Minibinder design against an archaeal nicotinamide-nucleotide adenylyltransferase

The site on this archaeal nicotinamide-nucleotide adenylyltransferase mixes charged, polar and nonpolar groups across helices and loops. A binder has to cover that uneven surface while making up for the water it strips from polar atoms. All structures and outcomes here are computed predictions of the interface, not measurements.

Target sequence: MSGGLFIGRFQPFHLGHLEAVKFILSKEPAVIIAVGSAQYSHTPENPFTAGERVEIIQRTLRGSGIDLTRCSIIPVPDIGEHRLWVSRVISFCPPFKKVYSNNGLVKILFEEAGFDVEPVPFFNRQVYVATEIRKMMATGGGWRTLLHPSAVEYLESIDCERRLAIIMKEAGPDR

Starting binder, 65 residues: MSIFQELVEKLTKKELQDFFARLTLLAWRGGIIDSSTAEDYQEIIGYFFNHWDEGSREFLKELFR

Co-folded model of the target and the binder:
Amino acid sequence: MSGGLFIGRFQPFHLGHLEAVKFILSKEPAVIIAVGSAQYSHTPENPFTAGERVEIIQRTLRGSGIDLTRCSIIPVPDIGEHRLWVSRVISFCPPFKKVYSNNGLVKILFEEAGFDVEPVPFFNRQVYVATEIRKMMATGGGWRTLLHPSAVEYLESIDCERRLAIIMKEAGPDR
Amino acid sequence: MSIFQELVEKLTKKELQDFFARLTLLAWRGGIIDSSTAEDYQEIIGYFFNHWDEGSREFLKELFR
């Protein structure tokens, strides 16, 4: 029995991602959560390691009462050639027939490879954008309400605000 | 009048979203942006088009004025 694929970098996994997982599990027996760009960390685009991202996801799912036996969390390293990216995801993951994504690149690449790609509806008026969450972390903004409390606890334990502030300062304003 | 404003006038919502996705893919293939940047751009674009309403077309035209 196959599950639906949900792929992203999850930098970090936020409540909008949680809503997407809930939606997928309402339609599929299982969800494959593929954590892309797994080899990168400590950059503005990828501040958290794959292990940290998996921990955040697990805390969010468990704290939300989701049956973790229905979830596979699989780090997938990038490959340099974009034409091989879909094949990399397929080789790392259990079988899937349907992809769930609002990402236009995911749609183009997976549809070209013959997969059905379904969009994920937004269920909240709250704006969940990982890029903005990372900026809030770097500046001491209001990022905590955009994540599950158990994930916030973990992120505080690794001093994510200091990490993001240092990373963003070193990258410079023109990035 | 910019060519971007002309496109916003003439293209459907679906065509505009596809256009932006393909521009991002082209930039990634050309080495102008890395894969992580391309994914960040697509997150913002996806959110915008999933919340498309009557004012969205005019917003895009103002943005590229």

The binder meets the target with its second and third helices. Each trial makes one replacement in the working design, the best so far, and is compared with it.

The first trial, Y47F in helix 3, leaves predicted affinity about the same. Binder Tyr47 rests against target Val127, whereas phenylalanine rests against Val129. Either ring finds a valine, so the hydroxyl seems to add little. The working design keeps tyrosine.

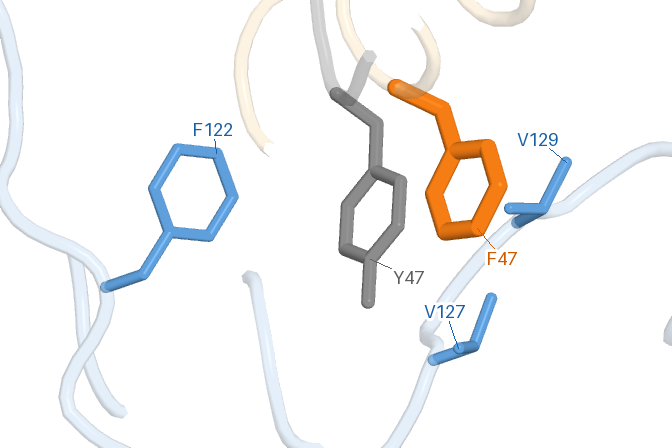
Y47F with target Phe122, Val127 and Val129, showing the old side chain in gray, the new one in orange and target residues in blue. Throughout, dashed lines are the polar contacts of just the one model drawn; the text follows the consensus of the predictions, so the two can differ.

With W28T in helix 2, computed binding goes down. Binder Trp28 spreads over target His82, Leu105 and Leu109, and the threonine variant cannot be placed reliably. A small, polar side chain probably cannot cover the surface that the indole does, and tryptophan stays.

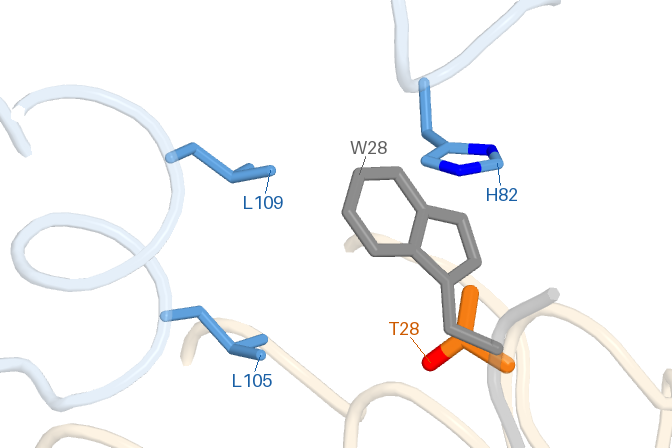
W28T, laid onto the earlier design's pose, with target His82, Leu105 and Leu109.

G46A in helix 3 makes the modelled interaction stronger. Binder Gly46 has no steady partner, but alanine's methyl group reaches target Asn102. Elsewhere, binder Glu43 gains a hydrogen bond to target His14, and binder Asp40 trades its hydrogen bond to target Thr131 for packing. The methyl may fill a small gap, and alanine also favors a helix more than glycine does. G46A enters the working design.

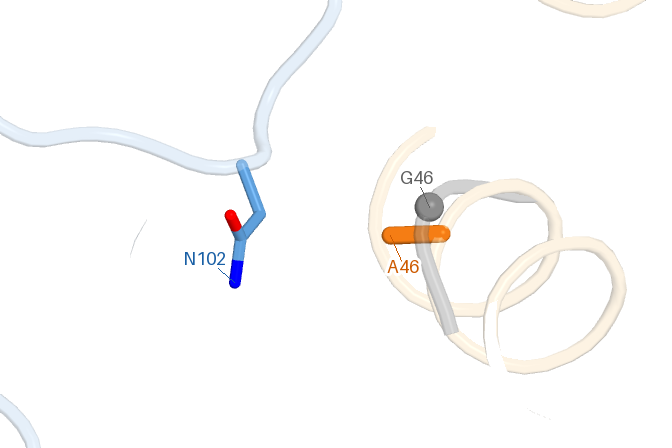
G46A beside target Asn102.

S36A, also in helix 3, has no clear effect on computed binding. Alanine gives up the hydrogen bond from binder Ser36 to target Asn46, but keeps the backbone hydrogen bond to target Arg9 and the packing against Arg9 and Glu45. Backbone placement appears to matter more here than the hydroxyl. Serine is retained.

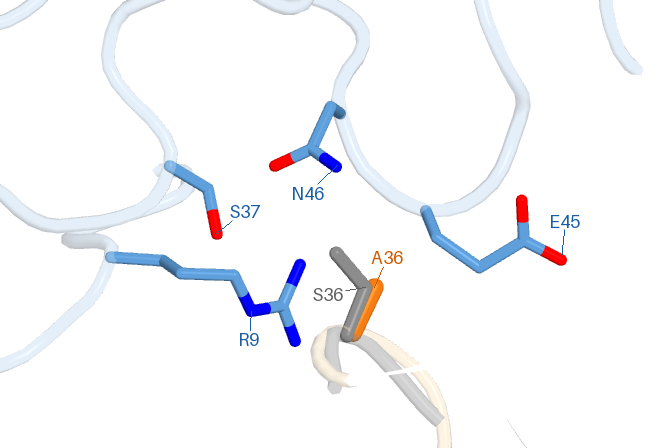
S36A with target Arg9, Ser37, Glu45 and Asn46.

Predicted affinity is much lower with L25K in helix 2. Binder Leu25 lies against target Leu105, and the lysine variant has no dependable bound position. Bringing a charge onto this nonpolar surface probably costs too much hydration, so the replacement is dropped.

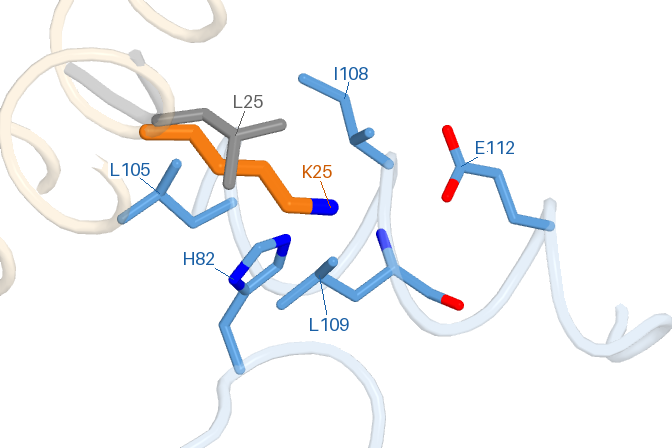
L25K, laid onto the earlier design's pose, with target His82, Leu105, Ile108, Leu109 and Glu112.

At the same position, L25I is expected to reduce affinity. Isoleucine keeps the contact with target Leu105 and adds Ile108. Binder Trp28 gains a hydrogen bond to target His82 and binder Gln42 packs against target Gly104, while binder Ala21 and Arg29 lose their packing on Gly104 and His82, respectively. These exchanges do not clearly explain the result, though branching near the backbone may shift how the helix sits. Leucine stays.

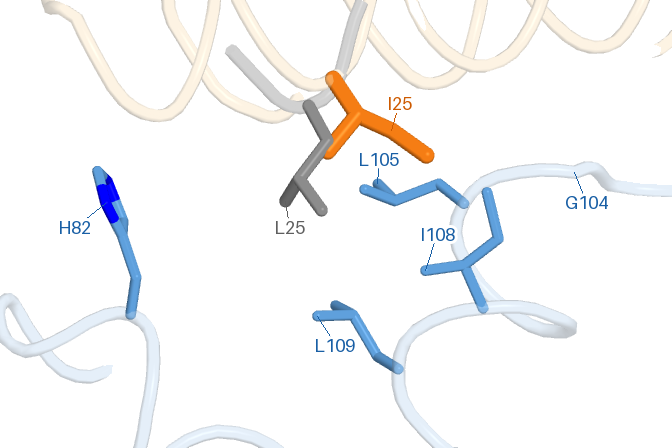
L25I with target His82, Gly104, Leu105, Ile108 and Leu109.

The modelled interaction gets far weaker with E43R in helix 3. Binder Glu43 hydrogen bonds to target His14 and the backbone of Ala130, and lies against Val129 and Ala130. With arginine, the prediction settles on no convincing complex. A hydrogen bond acceptor has become a bulky, positive donor, which likely mismatches these partners. Glutamate is kept.

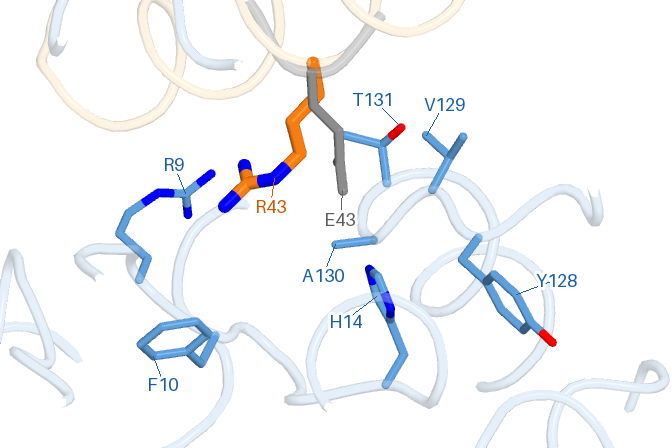
E43R, laid onto the earlier design's pose, with target Arg9, Phe10, His14, Tyr128, Val129, Ala130 and Thr131.

D40Q, a turn earlier in helix 3, sends computed binding sharply down. Binder Asp40 forms salt bridges with target Arg9 and Arg134 and touches Thr131, whereas the glutamine variant's placement is uncertain. The amide is both neutral and longer, and either difference could spoil the arginine pairing. The working design is unchanged.

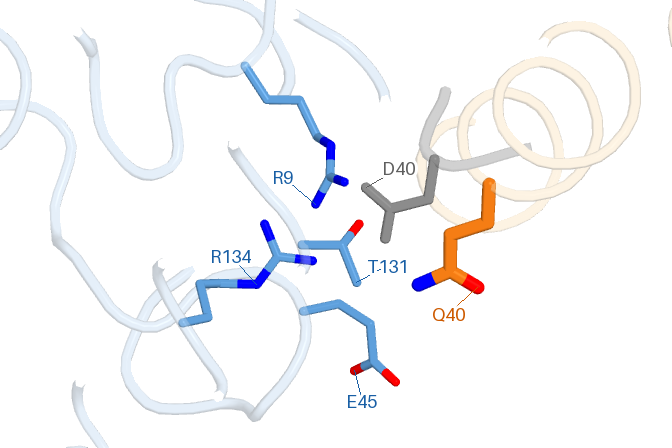
D40Q with target Arg9, Glu45, Thr131 and Arg134.

E43K is expected to reduce affinity greatly. No reliable complex emerges to replace the bonds from binder Glu43 to target His14 and Ala130. Lysine is slimmer than arginine yet fares similarly, suggesting that the trouble lies in exchanging a carboxylate for a positive group. Glutamate again stays.

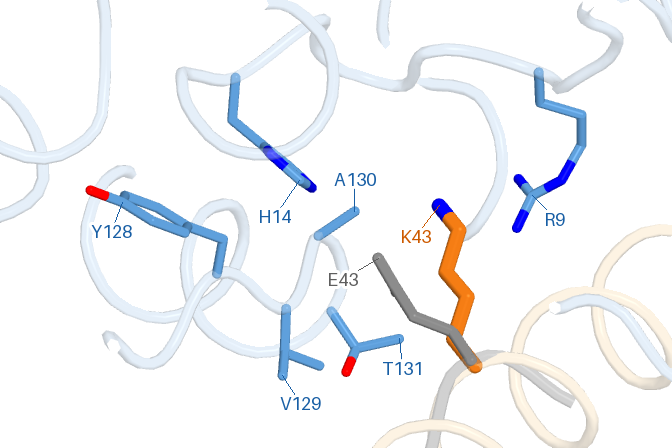
E43K, laid onto the earlier design's pose, with target Arg9, His14, Tyr128, Val129, Ala130 and Thr131.

For R22N in helix 2, predicted affinity is lower. Binder Arg22 leans on target Ile108, while asparagine makes no consistent contact. Arginine's long hydrocarbon stem probably supplies packing that the shorter side chain cannot, so it is retained.

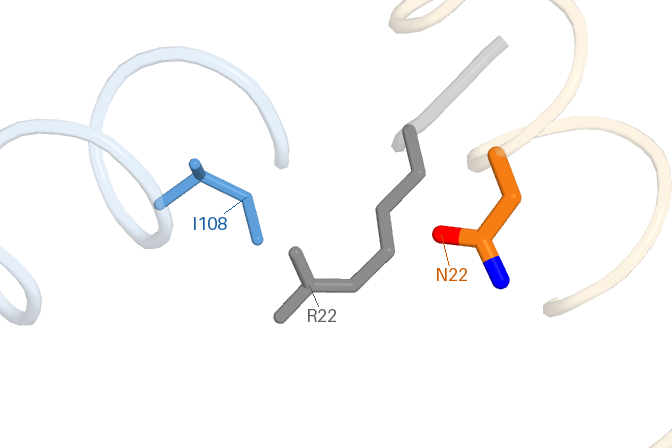
R22N beside target Ile108.

Q42H in helix 3 makes the modelled interaction much weaker. Binder Gln42 fits against target Asn103 and Leu105 and hydrogen bonds to the backbone of Gly104. The histidine variant cannot be positioned with confidence. A rigid ring may be unable to reproduce the reach and angle of the flexible amide, and the replacement is set aside.

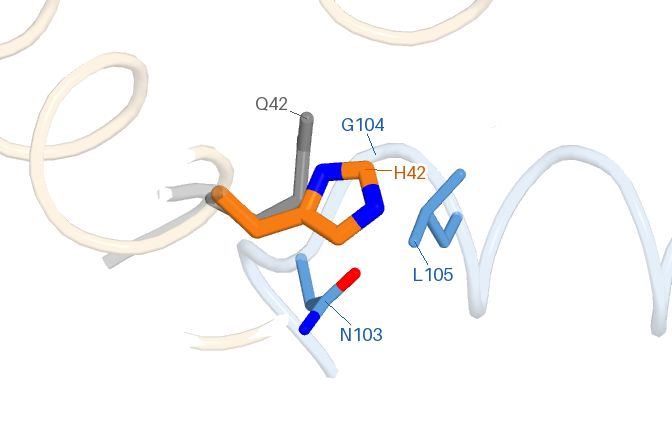
Q42H, laid onto the earlier design's pose, with target Asn103, Gly104 and Leu105.

S35L in helix 3 makes the modelled interaction much stronger. Binder Ser35 hydrogen bonds to target Asp78, whereas leucine packs against target Trp85. The bond from binder Glu43 to target His14 also disappears. Covering an aromatic surface plausibly outweighs hydrogen bonds for which water competes. S35L joins G46A in the working design.

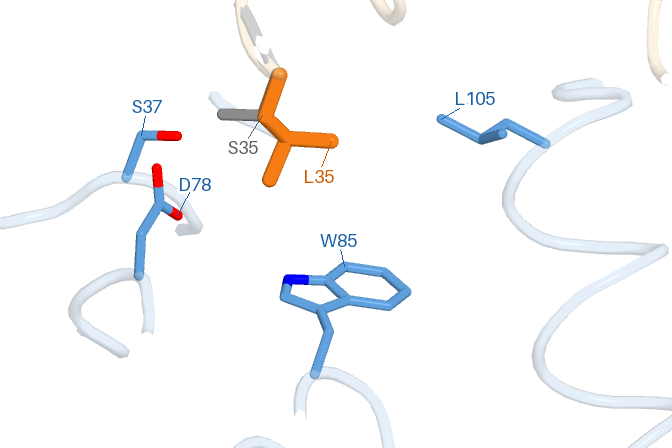
S35L with target Ser37, Asp78, Trp85 and Leu105.

Predicted affinity is far lower with D40I. Isoleucine cannot form the salt bridges that binder Asp40 makes with target Arg9 and Arg134, and the variant's binding position is unresolved. A hydrocarbon here would presumably crowd the arginines without offsetting their charge. Aspartate remains.

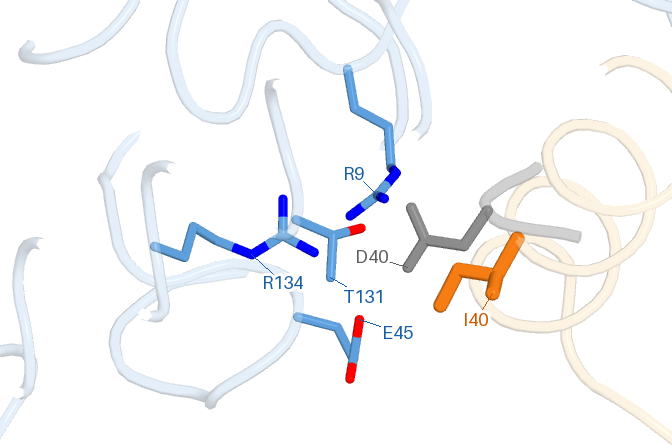
D40I with target Arg9, Glu45, Thr131 and Arg134.

With D40E, computed binding goes down steeply. Glutamate preserves the salt bridges to target Arg9 and Arg134, but packs against target Glu45 instead of Thr131. Binder Ser36 loses its backbone hydrogen bond to Arg9, and binder Arg29 loses a salt bridge to target Glu112. The extra methylene may displace the binder and bring like charges together. Taken with the glutamine and isoleucine results, this suggests that both length and charge matter, and aspartate is kept.

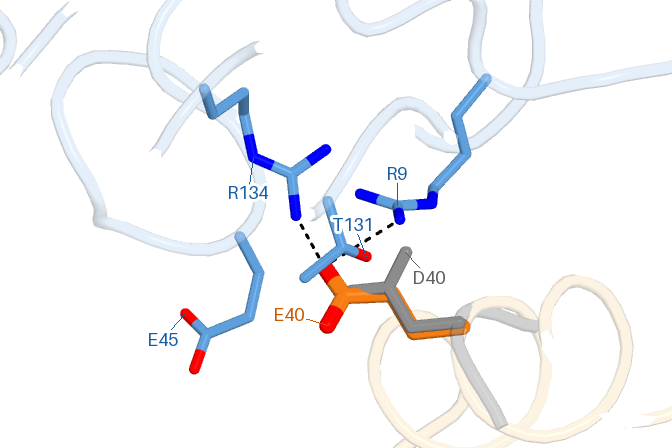
D40E with target Arg9, Glu45, Thr131 and Arg134.

A38Q in helix 3 is expected to reduce affinity by a wide margin. Binder Ala38 only grazes target Leu105, and the glutamine variant yields no trustworthy complex. That slight contact explains little, though there may be no room for a longer, polar side chain. Alanine stays.

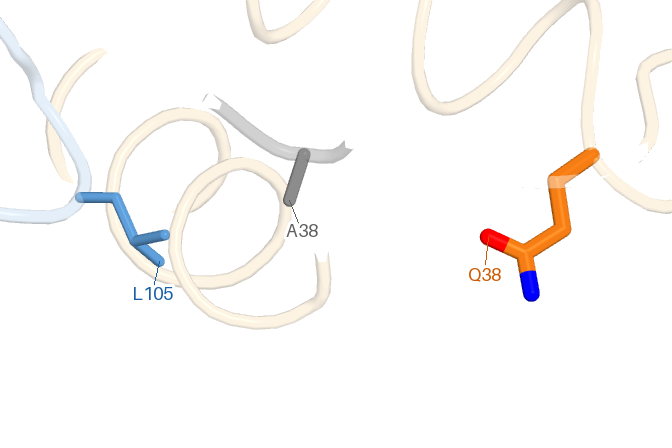
A38Q, laid onto the earlier design's pose, with target Leu105.

With E39F in helix 3, computed binding goes up. Binder Glu39 packs against target Arg9 and forms a salt bridge with it. Phenylalanine gives up the bridge, keeps the packing and also reaches target Trp85, Leu105 and Val106. Binder Gln42 gains packing on target Gly104 and binder Glu43 regains its bond to target His14, while binder Ser36 loses contact with target Glu45. The ring seems to fill a largely nonpolar hollow, with Asp40 still available to pair with Arg9. E39F is carried forward.

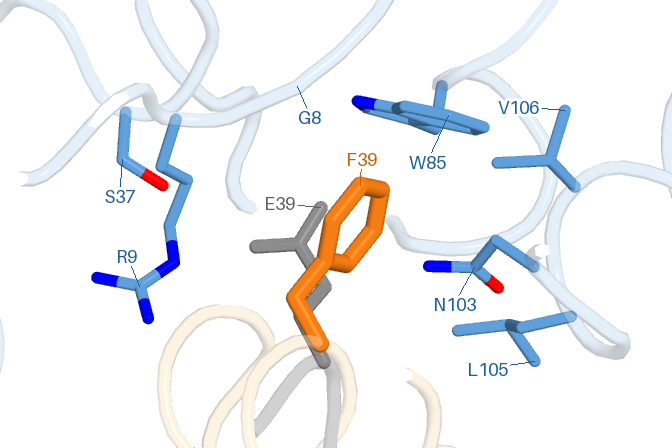
E39F with target Gly8, Arg9, Ser37, Trp85, Asn103, Leu105 and Val106.

The best design overall is S35L+E39F+G46A. Its predicted affinity is much higher than that of the starting binder, and its interface is modelled with confidence.

Final binder: MSIFQELVEKLTKKELQDFFARLTLLAWRGGIIDLSTAFDYQEIIAYFFNHWDEGSREFLKELFR

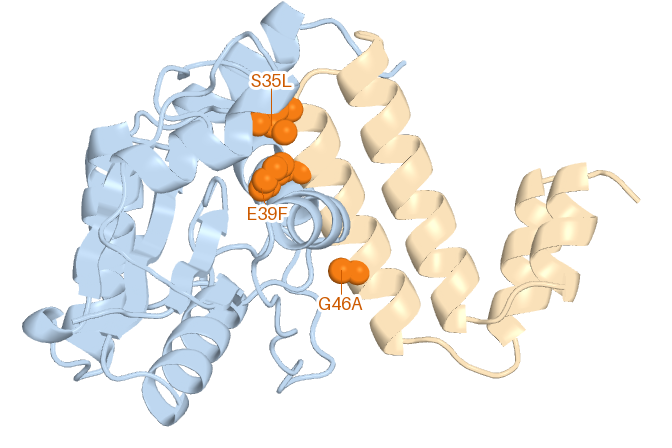
The whole final complex, with the target in pale blue, the binder in pale orange and side chains that differ from the start as orange spheres.

The predictions favor a binder that covers the nonpolar patch around target Trp85, Leu105, Val106 and Leu109 with leucines at 25 and 35 and aromatic rings at 28 and 39. At the edges, they favor a long side chain at binder position 22 against target Ile108 and alanine at 46 against target Asn102. The polar contacts appear to need a precise fit: binder Asp40 for target Arg9 and Arg134, Glu43 for target His14 and the Ala130 backbone, and Gln42 for the target Gly104 backbone. The hydroxyls at binder positions 36 and 47 each seem dispensable.

The predictions argue against positive charge at binder positions 25 and 43, shorter polar side chains at 22 and 28, glutamine at 38 and histidine at 42. Even close substitutes, isoleucine for Leu25 and glutamate for Asp40, are expected to reduce affinity, so shape needs as much attention as chemical class.